Student: The target is a bacterial protein from an Actinomycetes species, annotated as polyketide cyclase / dehydrase and lipid transport, and the sequence may be only one domain of it. The binder is a 91-residue minibinder.
Target: MGKFTVTRNDFQIHINAPVDDVYQMLQRSSSSWPWKSQWHQDLASGERLFMVKGHFLKDNAAAAECEIIHSAEGGAVIQVAGSRGNLMENIGGNVFNVGVARFQKKVMEQLEKSLREM
Starting design: MSEEEKLKEKIKRAAEKALKNGDVVLVKVNKVEDQDGEIYFLVRLIISKDPKRRLVLHLRFPISKIKGDGEIELLLENIKKSMDKLRRVFR

This is the structural model for those sequences.
């Protein structure tokens, strides 16, 4: 049982923890994820972003963009959007659309699992 | 407006002009630091207004490589090529 309350809908995960703590914890947890990730911090606004890149074959090169934002009610919201990996490397993209929504769901499930195990 | 904000706006407008056919509904440009300490402009292309069904594409341009208008024109060309590929794939 984790220390925090975690709830989600189809594209957002809510957690009653500070944005910086969520970002650092998820970044640490990402070493155990089945996918690679790339992490960004906006130097002006402080926005926290990361990209989860699916496996080229298993996930049809789908990706997910994740944005960690301050909740108006306190804590953090992780907003997840479908994405594609590097456009220059996405040569086999003929099945790309089919897998993007599916990959987004897998990422949401992994994020929820990681957050509940804090 | 700072020189950095002018550059962000210039990149944003160039991307919008290159993609004016309506596929991209919003362009955001963020100055970001990644996990390795590299600083670059992250050009984010949003292909849906509905937050539940967004597709967001990233293009990364290291700031150390942007020395003038020539690099911005190259960015524009890369965005255009990338979107042309997407249209062929996602039709």
């Amino acid at each position: 049982m984790g220390k925090f309350t975690v709830t989600r809908n189809d594209f957002q995960i809510h957690i009653n923890a500070p944005v910086d703590d969520v970002y650092q914890m998820l970044q640490r947890s990402s070493s155990s994820w089945p996918w690679k990730s790339q992490w960004h911090q906006d130097l002006a606004s402080g926005e926290r972003l990361f990209m989860v890149k699916g496996h080229f074959l298993k996930d049809n090169a789908a990706a997910a963009e994740c944005e960690i934002i301050h909740s108006a009610e306190g804590g953090a919201v992780i907003q997840v959007a479908g994405s594609r990996g590097n456009l220059m490397e996405n040569i086999g993209g003929n099945v790309f659309n089919v897998g993007v929504a599916r990959f987004q769901k897998k990422v949401m499930e992994q994020l929820e699992k990681s957050l509940r195990e804090m | 407006m700072s020189e950095e904000e002018k550059l962000k706006e210039k990149i944003k407008r160039a991307a919008e002009k290159a993609l004016k056919n309506g596929d991209v509904v919003l362009v955001k440009v963020n100055k970001v630091e990644d996990q390795d300490g590299e600083i670059y402009f992250l050009v984010r292309l949003i292909i849906s207004k509905d937050p539940k069904r967004r597709l967001v594409l990233h293009l990364r341009f290291p700031i150390s490589k942007i020395k003038g208008d020539g690099e911005i024109e190259l960015l524009l060309e890369n965005i255009k090529k990338s979107m042309d590929k997407l249209r062929r794939v996602f039709r």
What does the site look like?

Tutor: It is mixed. One target strand, S37 to D42, offers polar side chains and an exposed backbone. Beside it sit the acidic residues E47, E65 and E67. A second strand runs from A81 to G85, and a helix carrying F96 and V100 adds a greasy patch. Nothing here has been tested at the bench: a model supplies the structures and the binding outcomes alike. The starting design is our first baseline, and a design replaces it only if it is predicted to bind better.

Student: Take K to R at position 31 in strand 1, K to L at position 52 in a loop, and F to Y at position 90 near the C-terminus. How does this design compare with the baseline?

Tutor: It probably matches it, by prediction, so the baseline stays. R31 keeps K31's backbone H-bond and packing with the target's L43, plausibly because both side chains are long and positively charged. L52 still only grazes the target near F11, and Y90 packs on V95 instead of F96. The binder's R60 loses its H-bond to the target's Q38, with no clear cost.

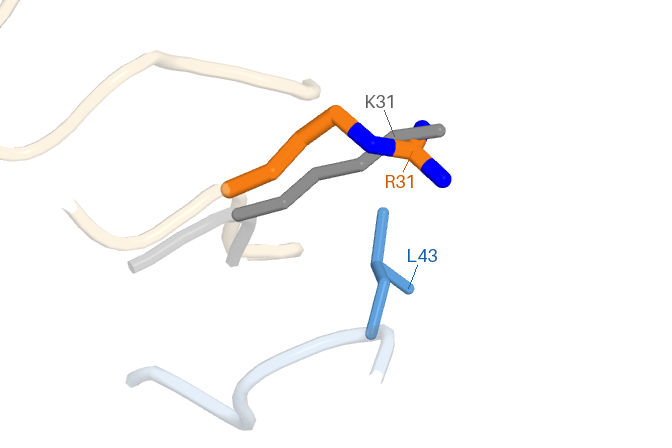
K to R at position 31, with the old side chain in gray, the new one in orange and the target's L43 in blue. Only one of the repeated predictions is pictured each time, with dashes for its possible hydrogen bonds; the text counts only contacts that most of the models share.

Student: Quick check on K to Y at position 31, L to S at position 42 in strand 2, and R to T at position 60 in strand 3: gain, loss or wash?

Tutor: Loss, and a large one in the prediction; the baseline stays. The model can't place this design reliably, so its new contacts can't be read. In the baseline, R60 H-bonds to the target's Q38 and L42 lightly touches H40 and L49. Shorter T60 and polar S42 may give those up, but the three swaps can't be separated.

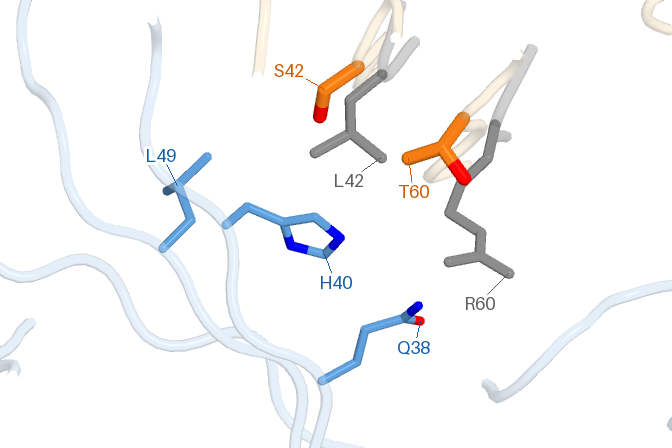
R to T at position 60 and L to S at position 42, laid onto the earlier design's pose, near the target's Q38, H40 and L49.

Student: Describe the binding consequence for R to M at position 60 plus V to F at position 89 in helix 2.

Tutor: Decline, as modelled, so neither swap is kept. M60 packs on the target's Q38 but can't make the H-bond R60 made, which may suit a polar partner less. F89 packs on the target's F96 where V89 packed on G93, and the binder's Q35 stops packing on Q38. Either swap could be responsible.

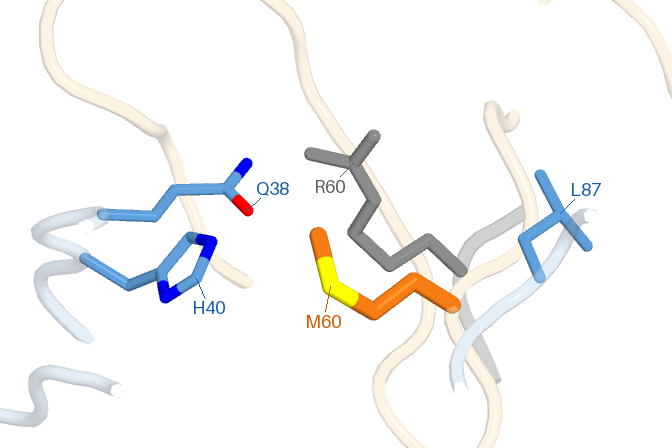
R to M at position 60, with the target's Q38, H40 and L87.

Student: Before I put this one on the order sheet: I to K at position 39 and L to I at position 42, both in strand 2, and V to A at position 89. Does it hurt binding?

Tutor: Yes, predicted binding suffers badly, and the baseline stays. Again there is no dependable pose. In the baseline, I39 packs on the target's L43 and V89 on G93. K39 puts a charge where a greasy side chain met a greasy partner, a likely but unproven part of the problem.

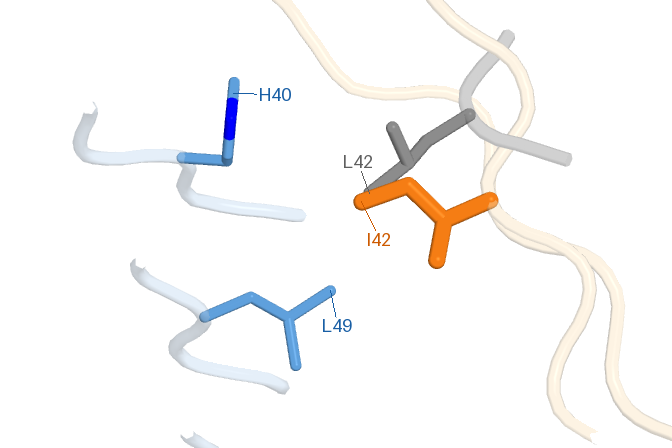
L to I at position 42, with the target's H40 and L49.

Student: Does the next design gain or lose affinity? It has K to I at position 52, L to F at position 55 in strand 3, and L to T at position 86 in helix 2.

Tutor: Neither; predicted affinity is about unchanged, so the baseline stays. F55 keeps L55's packing on the target's G82 and S83 and adds R84, F96 and V100, as a larger ring might. I52 now packs on D10 and F11. Against that, V89 loses its packing on G93, and T86 makes no steady contact. More contact doesn't bring a better ranking here.

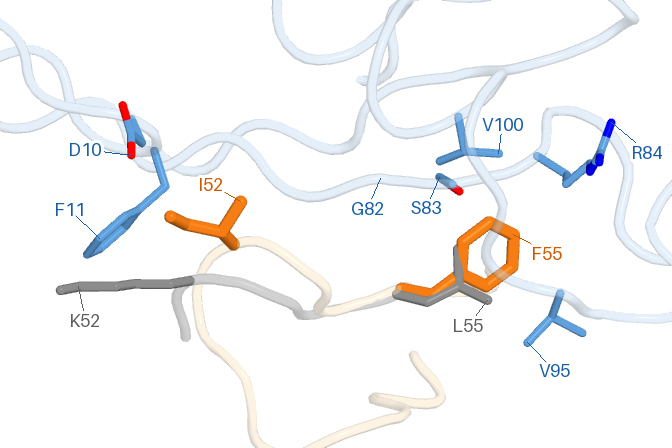
L to F at position 55 and K to I at position 52, with target residues including F11, G82, S83, R84 and V100.

Student: How would V to D at position 56 in strand 3, N to V at position 78 in helix 2 and F to I at position 90 compare with the baseline?

Tutor: It probably underperforms by a wide margin, according to the model, and the baseline stays. No pose can be trusted. V56 normally packs on the target's E65, while its backbone H-bonds to G82 and S83. D56 would bring a negative charge up to an acidic residue, a plausible source of repulsion. I90 also replaces the aromatic ring that packed on F96, so blame is shared.

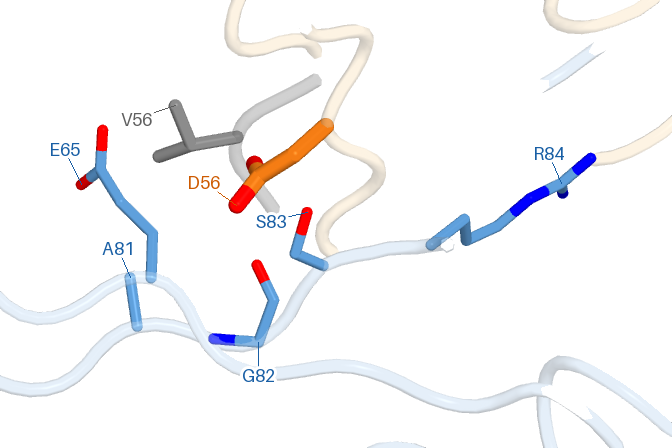
V to D at position 56, laid onto the earlier design's pose, with the target's E65, A81, G82, S83 and R84.

Student: V to F at position 32 in strand 1, R to S at position 44 in strand 2, R to H at position 60: gain, loss or wash?

Tutor: A predicted loss; the baseline stays. The binder also sits differently on the target. R44 formed salt bridges with the target's E65 and E67, whereas uncharged S44 can't and only brushes N97. F32 leaves H40 and Q41 for V98, and H60 packs on D10 instead of bonding to Q38. Losing the charge pairing probably matters, but the shift clouds any single cause.

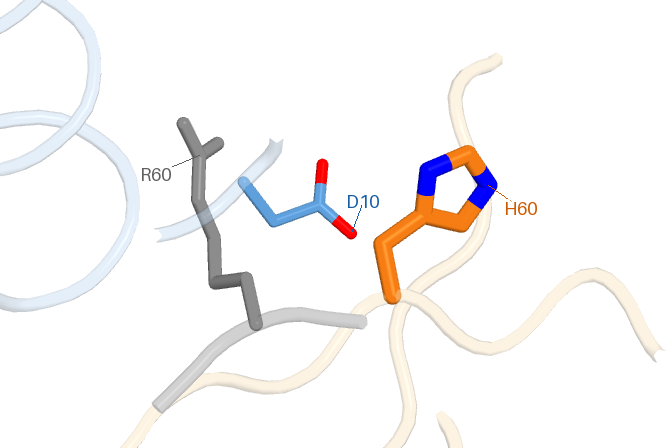
R to H at position 60, with the old binder laid onto the new pose, near the target's D10.

Student: A verdict on Q to F at position 35 in a loop, R to T at position 54 in a loop, and V to I at position 56?

Tutor: Decline, a steep one in the prediction, so the baseline stays. The pose is unreliable. Q35's side chain H-bonds to the backbone of the target's W39, and F has no polar group to do that. R54 and V56 both H-bond through their backbones to G82, so the contacts don't show why changing those side chains would matter.

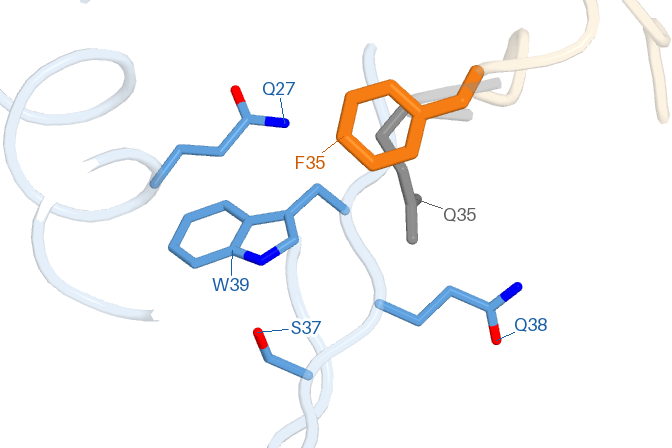
Q to F at position 35, laid onto the earlier design's pose, with the target's Q27, S37, Q38 and W39.

Student: Before ordering N to I at position 30 and E to D at position 33, both in strand 1, with R to W at position 54: does it hurt binding?

Tutor: Yes, severely, the model expects; the baseline stays. There is no usable pose. N30 H-bonds to the target's D42 and E47, and I30 can't replace those bonds, which is the clearest suspect. D33 is shorter than E33, which packs on L43, and W54 is far bulkier than R, but neither effect is isolated.

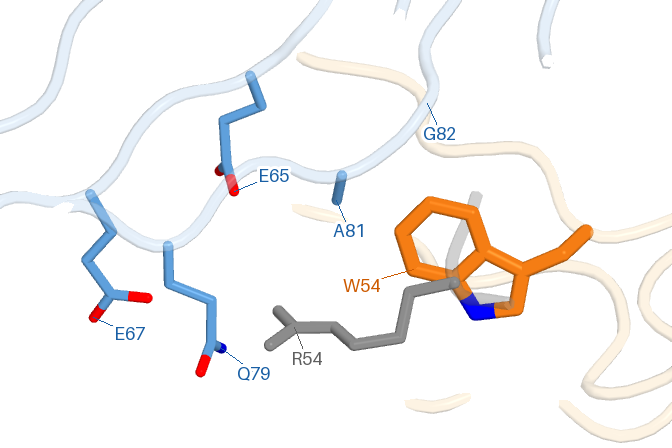
R to W at position 54, laid onto the earlier design's pose, with the target's E65, E67, Q79, A81 and G82.

Student: Gain or loss of affinity for E to K at position 33, I to V at position 39 and L to K at position 59 in strand 3?

Tutor: Neither; affinity is predicted to hold about level, and the baseline stays. K33 keeps the backbone H-bond with the target's Q41 and the packing on L43, so reversing the charge changes little there. V39, still greasy, also stays on L43. Position 59 has no steady contact before or after.

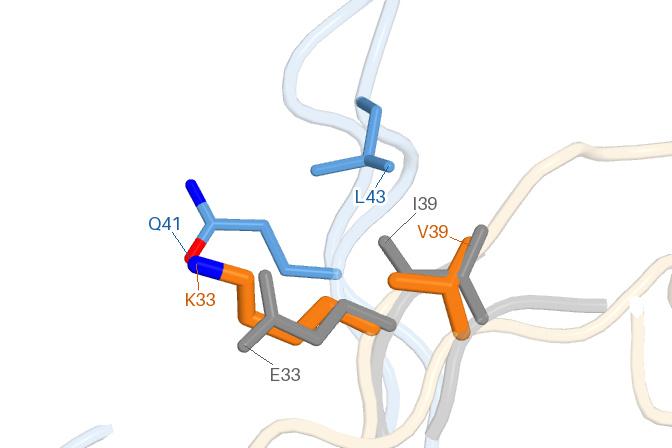
E to K at position 33 and I to V at position 39, with the target's Q41 and L43.

Student: How does N to L at position 30, E to Q at position 33 and F to L at position 90 compare with the baseline?

Tutor: It probably falls far short, by prediction, and the baseline stays. The model can't settle the complex. Like I30 before it, L30 can't H-bond to the target's D42 and E47. L90 also gives up the aromatic ring that packed on F96. Either could contribute, and Q33 can't be judged separately.

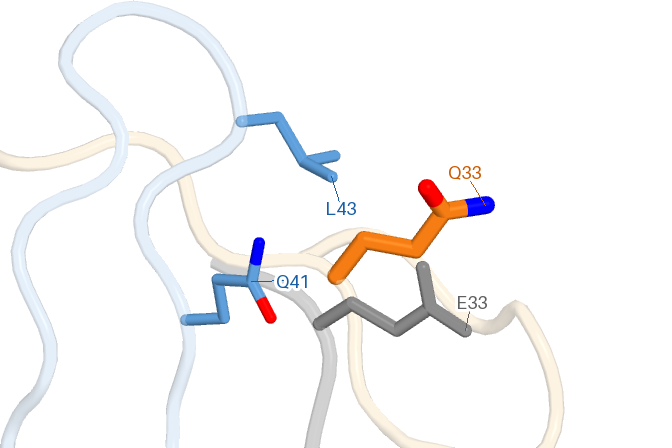
E to Q at position 33, laid onto the earlier design's pose, with the target's Q41 and L43.

Student: K to I at position 31, R to Q at position 60 and I to V at position 66 in a loop: gain, loss or wash?

Tutor: Gain, in the prediction, so all three swaps go into the new baseline. I31 keeps the backbone H-bond with the target's L43, though K31's packing there is gone. Q60, uncharged but still polar, keeps the H-bond to Q38. V66 touches nothing steadily. The binder's R44 adds a salt bridge with E47, and L59 now packs on L87. Which swap helps isn't resolved.

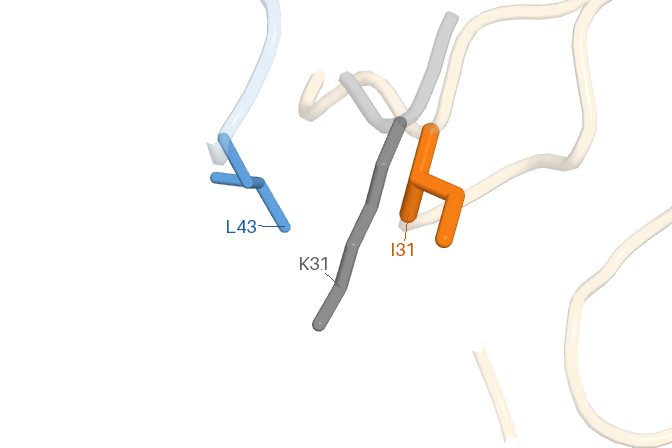
K to I at position 31, with the target's L43.

Student: A verdict on D to M at position 34 in strand 1, I to K at position 47 in strand 2 and R to M at position 54?

Tutor: Decline, and a large one as modelled; the new baseline stays. D34's H-bond to the target's Q38 gives way to M34 packing on H40. I47 packed on F96, but charged K47 finds no steady contact, a poor match for a greasy ring. M54 stays on A81 but loses the backbone H-bond with G82, and Q35 loses its contacts with Q38 and W39. The damage is spread too widely to assign.

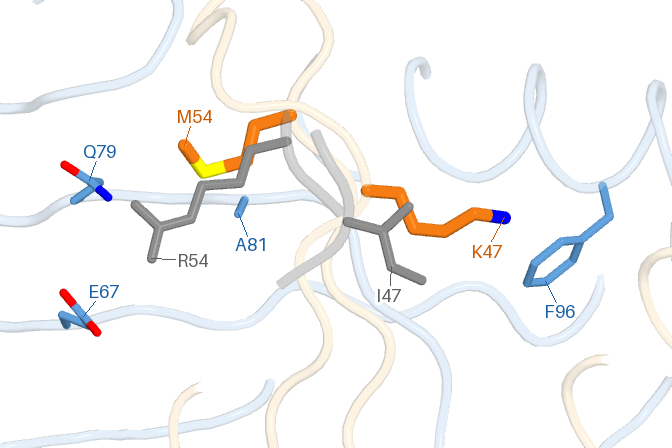
R to M at position 54 and I to K at position 47, with the target's E67, Q79, A81 and F96.

Student: Before ordering I to V at position 39, K to E at position 65 in a loop and S to E at position 82 in helix 2: does it hurt binding?

Tutor: No, it is predicted to help, and all three swaps are carried forward. S82 packed on the target's L87; E82 instead forms a salt bridge with R84, a sensible pairing of opposite charges. V39 still packs on L43, and E65 makes no steady contact. The binder's K28 also gains a salt bridge with the target's E67, while H58 loses backbone H-bonds with G85 and L87. The credit belongs to the set.

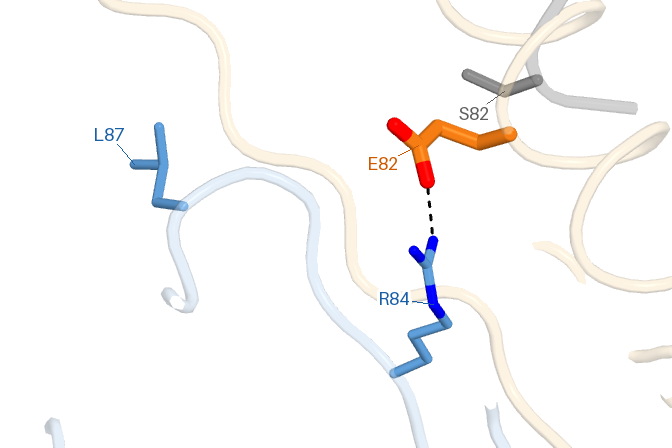
S to E at position 82, with the target's R84 and L87.

Student: Does R to P at position 53 in a loop, with K to E at position 85 in helix 2, gain or lose affinity?

Tutor: It loses affinity, the model predicts, so the baseline stays. P53 packs on the target's Q104, where R53 only grazed N97 and V98. E85 brushes R84 much as K85 did. Several contacts are even gained, including Q35 to the backbone of S37, so the contacts don't explain the drop.

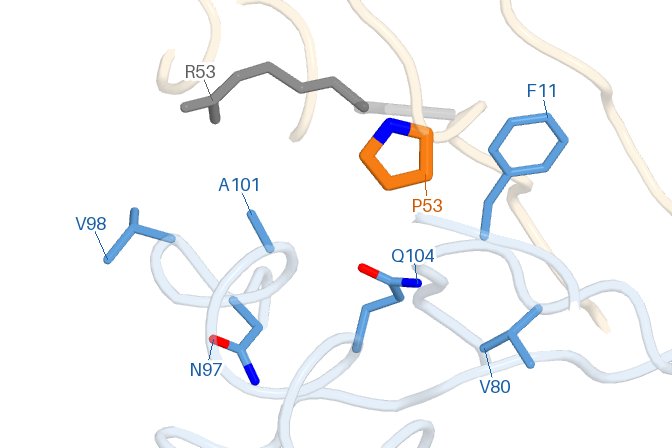
R to P at position 53, with target residues including F11, N97, V98 and Q104.

Student: How do L to A at position 57 and F to W at position 61, both in strand 3, with L to F at position 86, compare with the baseline?

Tutor: The design probably underperforms, by prediction, and the baseline stays. L57 packs on the target's R84; A57 is too small to keep steady contact, a likely cost. W61 loses F61's light touch on N86, and position 86 has no steady contact either way. Q60 also stops packing on H40.

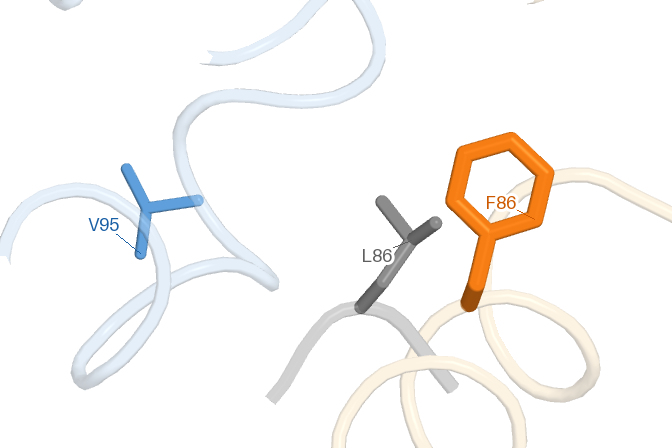
L to F at position 86, with the target's V95.

Student: R to P at position 53 with E to P at position 73 in helix 2: gain, loss or wash?

Tutor: Gain, as predicted, and both swaps join the baseline. This time P53 packs on the target's F11, a greasy contact R53 lacked. P73 touches nothing steadily. V89 gains packing on I91, and Q35 H-bonds to the backbone of S37. P53 also appeared in the weaker design with E85, so its value seems to depend on its company.

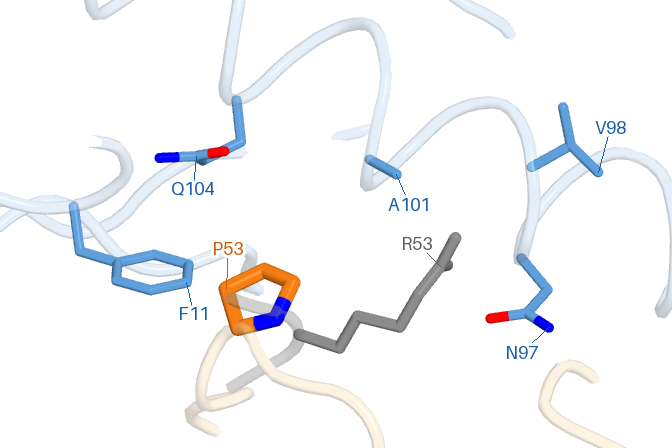
R to P at position 53, with the target's F11, N97, V98, A101 and Q104.

Student: A verdict on E to R at position 33 and L to I at position 55?

Tutor: None: the model sees about equal binding, so the baseline stays. R33 keeps the backbone H-bond with the target's Q41 and the packing on L43, just as K33 did. I55 stays on G82 and adds F96 and V100, but P53 loses F11 and V89 loses I91.

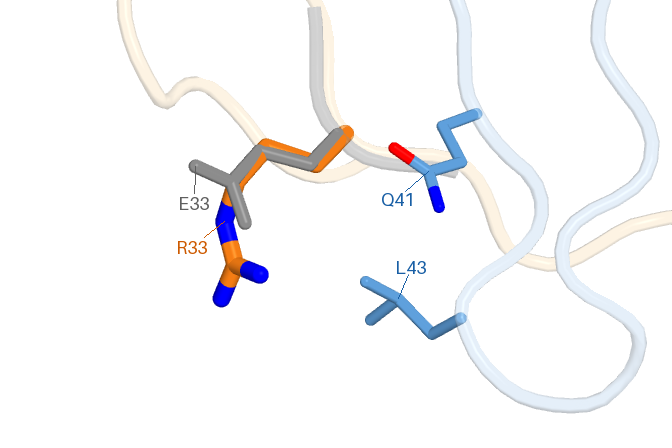
E to R at position 33, with the target's Q41 and L43.

Student: Which design finishes as the best, then?

Tutor: The one that added P53 and P73. It also carries I31, V39, Q60, E65, V66 and E82, and it is predicted to bind far better than the starting design.
Final design: MSEEEKLKEKIKRAAEKALKNGDVVLVKVNIVEDQDGEVYFLVRLIISKDPKPRLVLHLQFPISEVKGDGEIPLLLENIKKEMDKLRRVFR

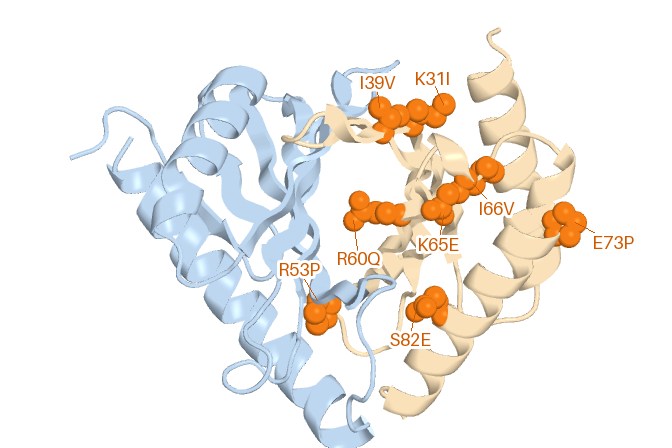
The whole final complex, with the target in pale blue, the binder in pale orange and the side chains that differ from the start as orange spheres.

Student: What does this target want from a binder?

Tutor: The predictions favor a strand, binder positions 28 to 35, laid along the target's S37 to L43. Position 30 wants a polar side chain such as N to reach D42 and E47; both greasy replacements came in failing designs. Q35 suits the exposed backbone of S37 and W39. Position 33 tolerates E, K or R, while D and Q were tried only alongside a greasy residue 30.

R44 should stay positive to face E47, E65 and E67. Position 39 favors I or V against L43. At position 60, Q is in the best design, while T, M and H all came in weaker ones. Position 56 favors V, and a negative charge beside E65 looks risky. Position 54 favors R, though the reason is unclear. Position 55 accepts L, F or I.

Near the C-terminus, V89 meets I91 to G93 and F96, and position 90 seems to prefer an aromatic ring. E82 has a caveat: in the final model it lies near the target's E89, a like charge. Most swaps came in groups, so treat these as leanings, not rules.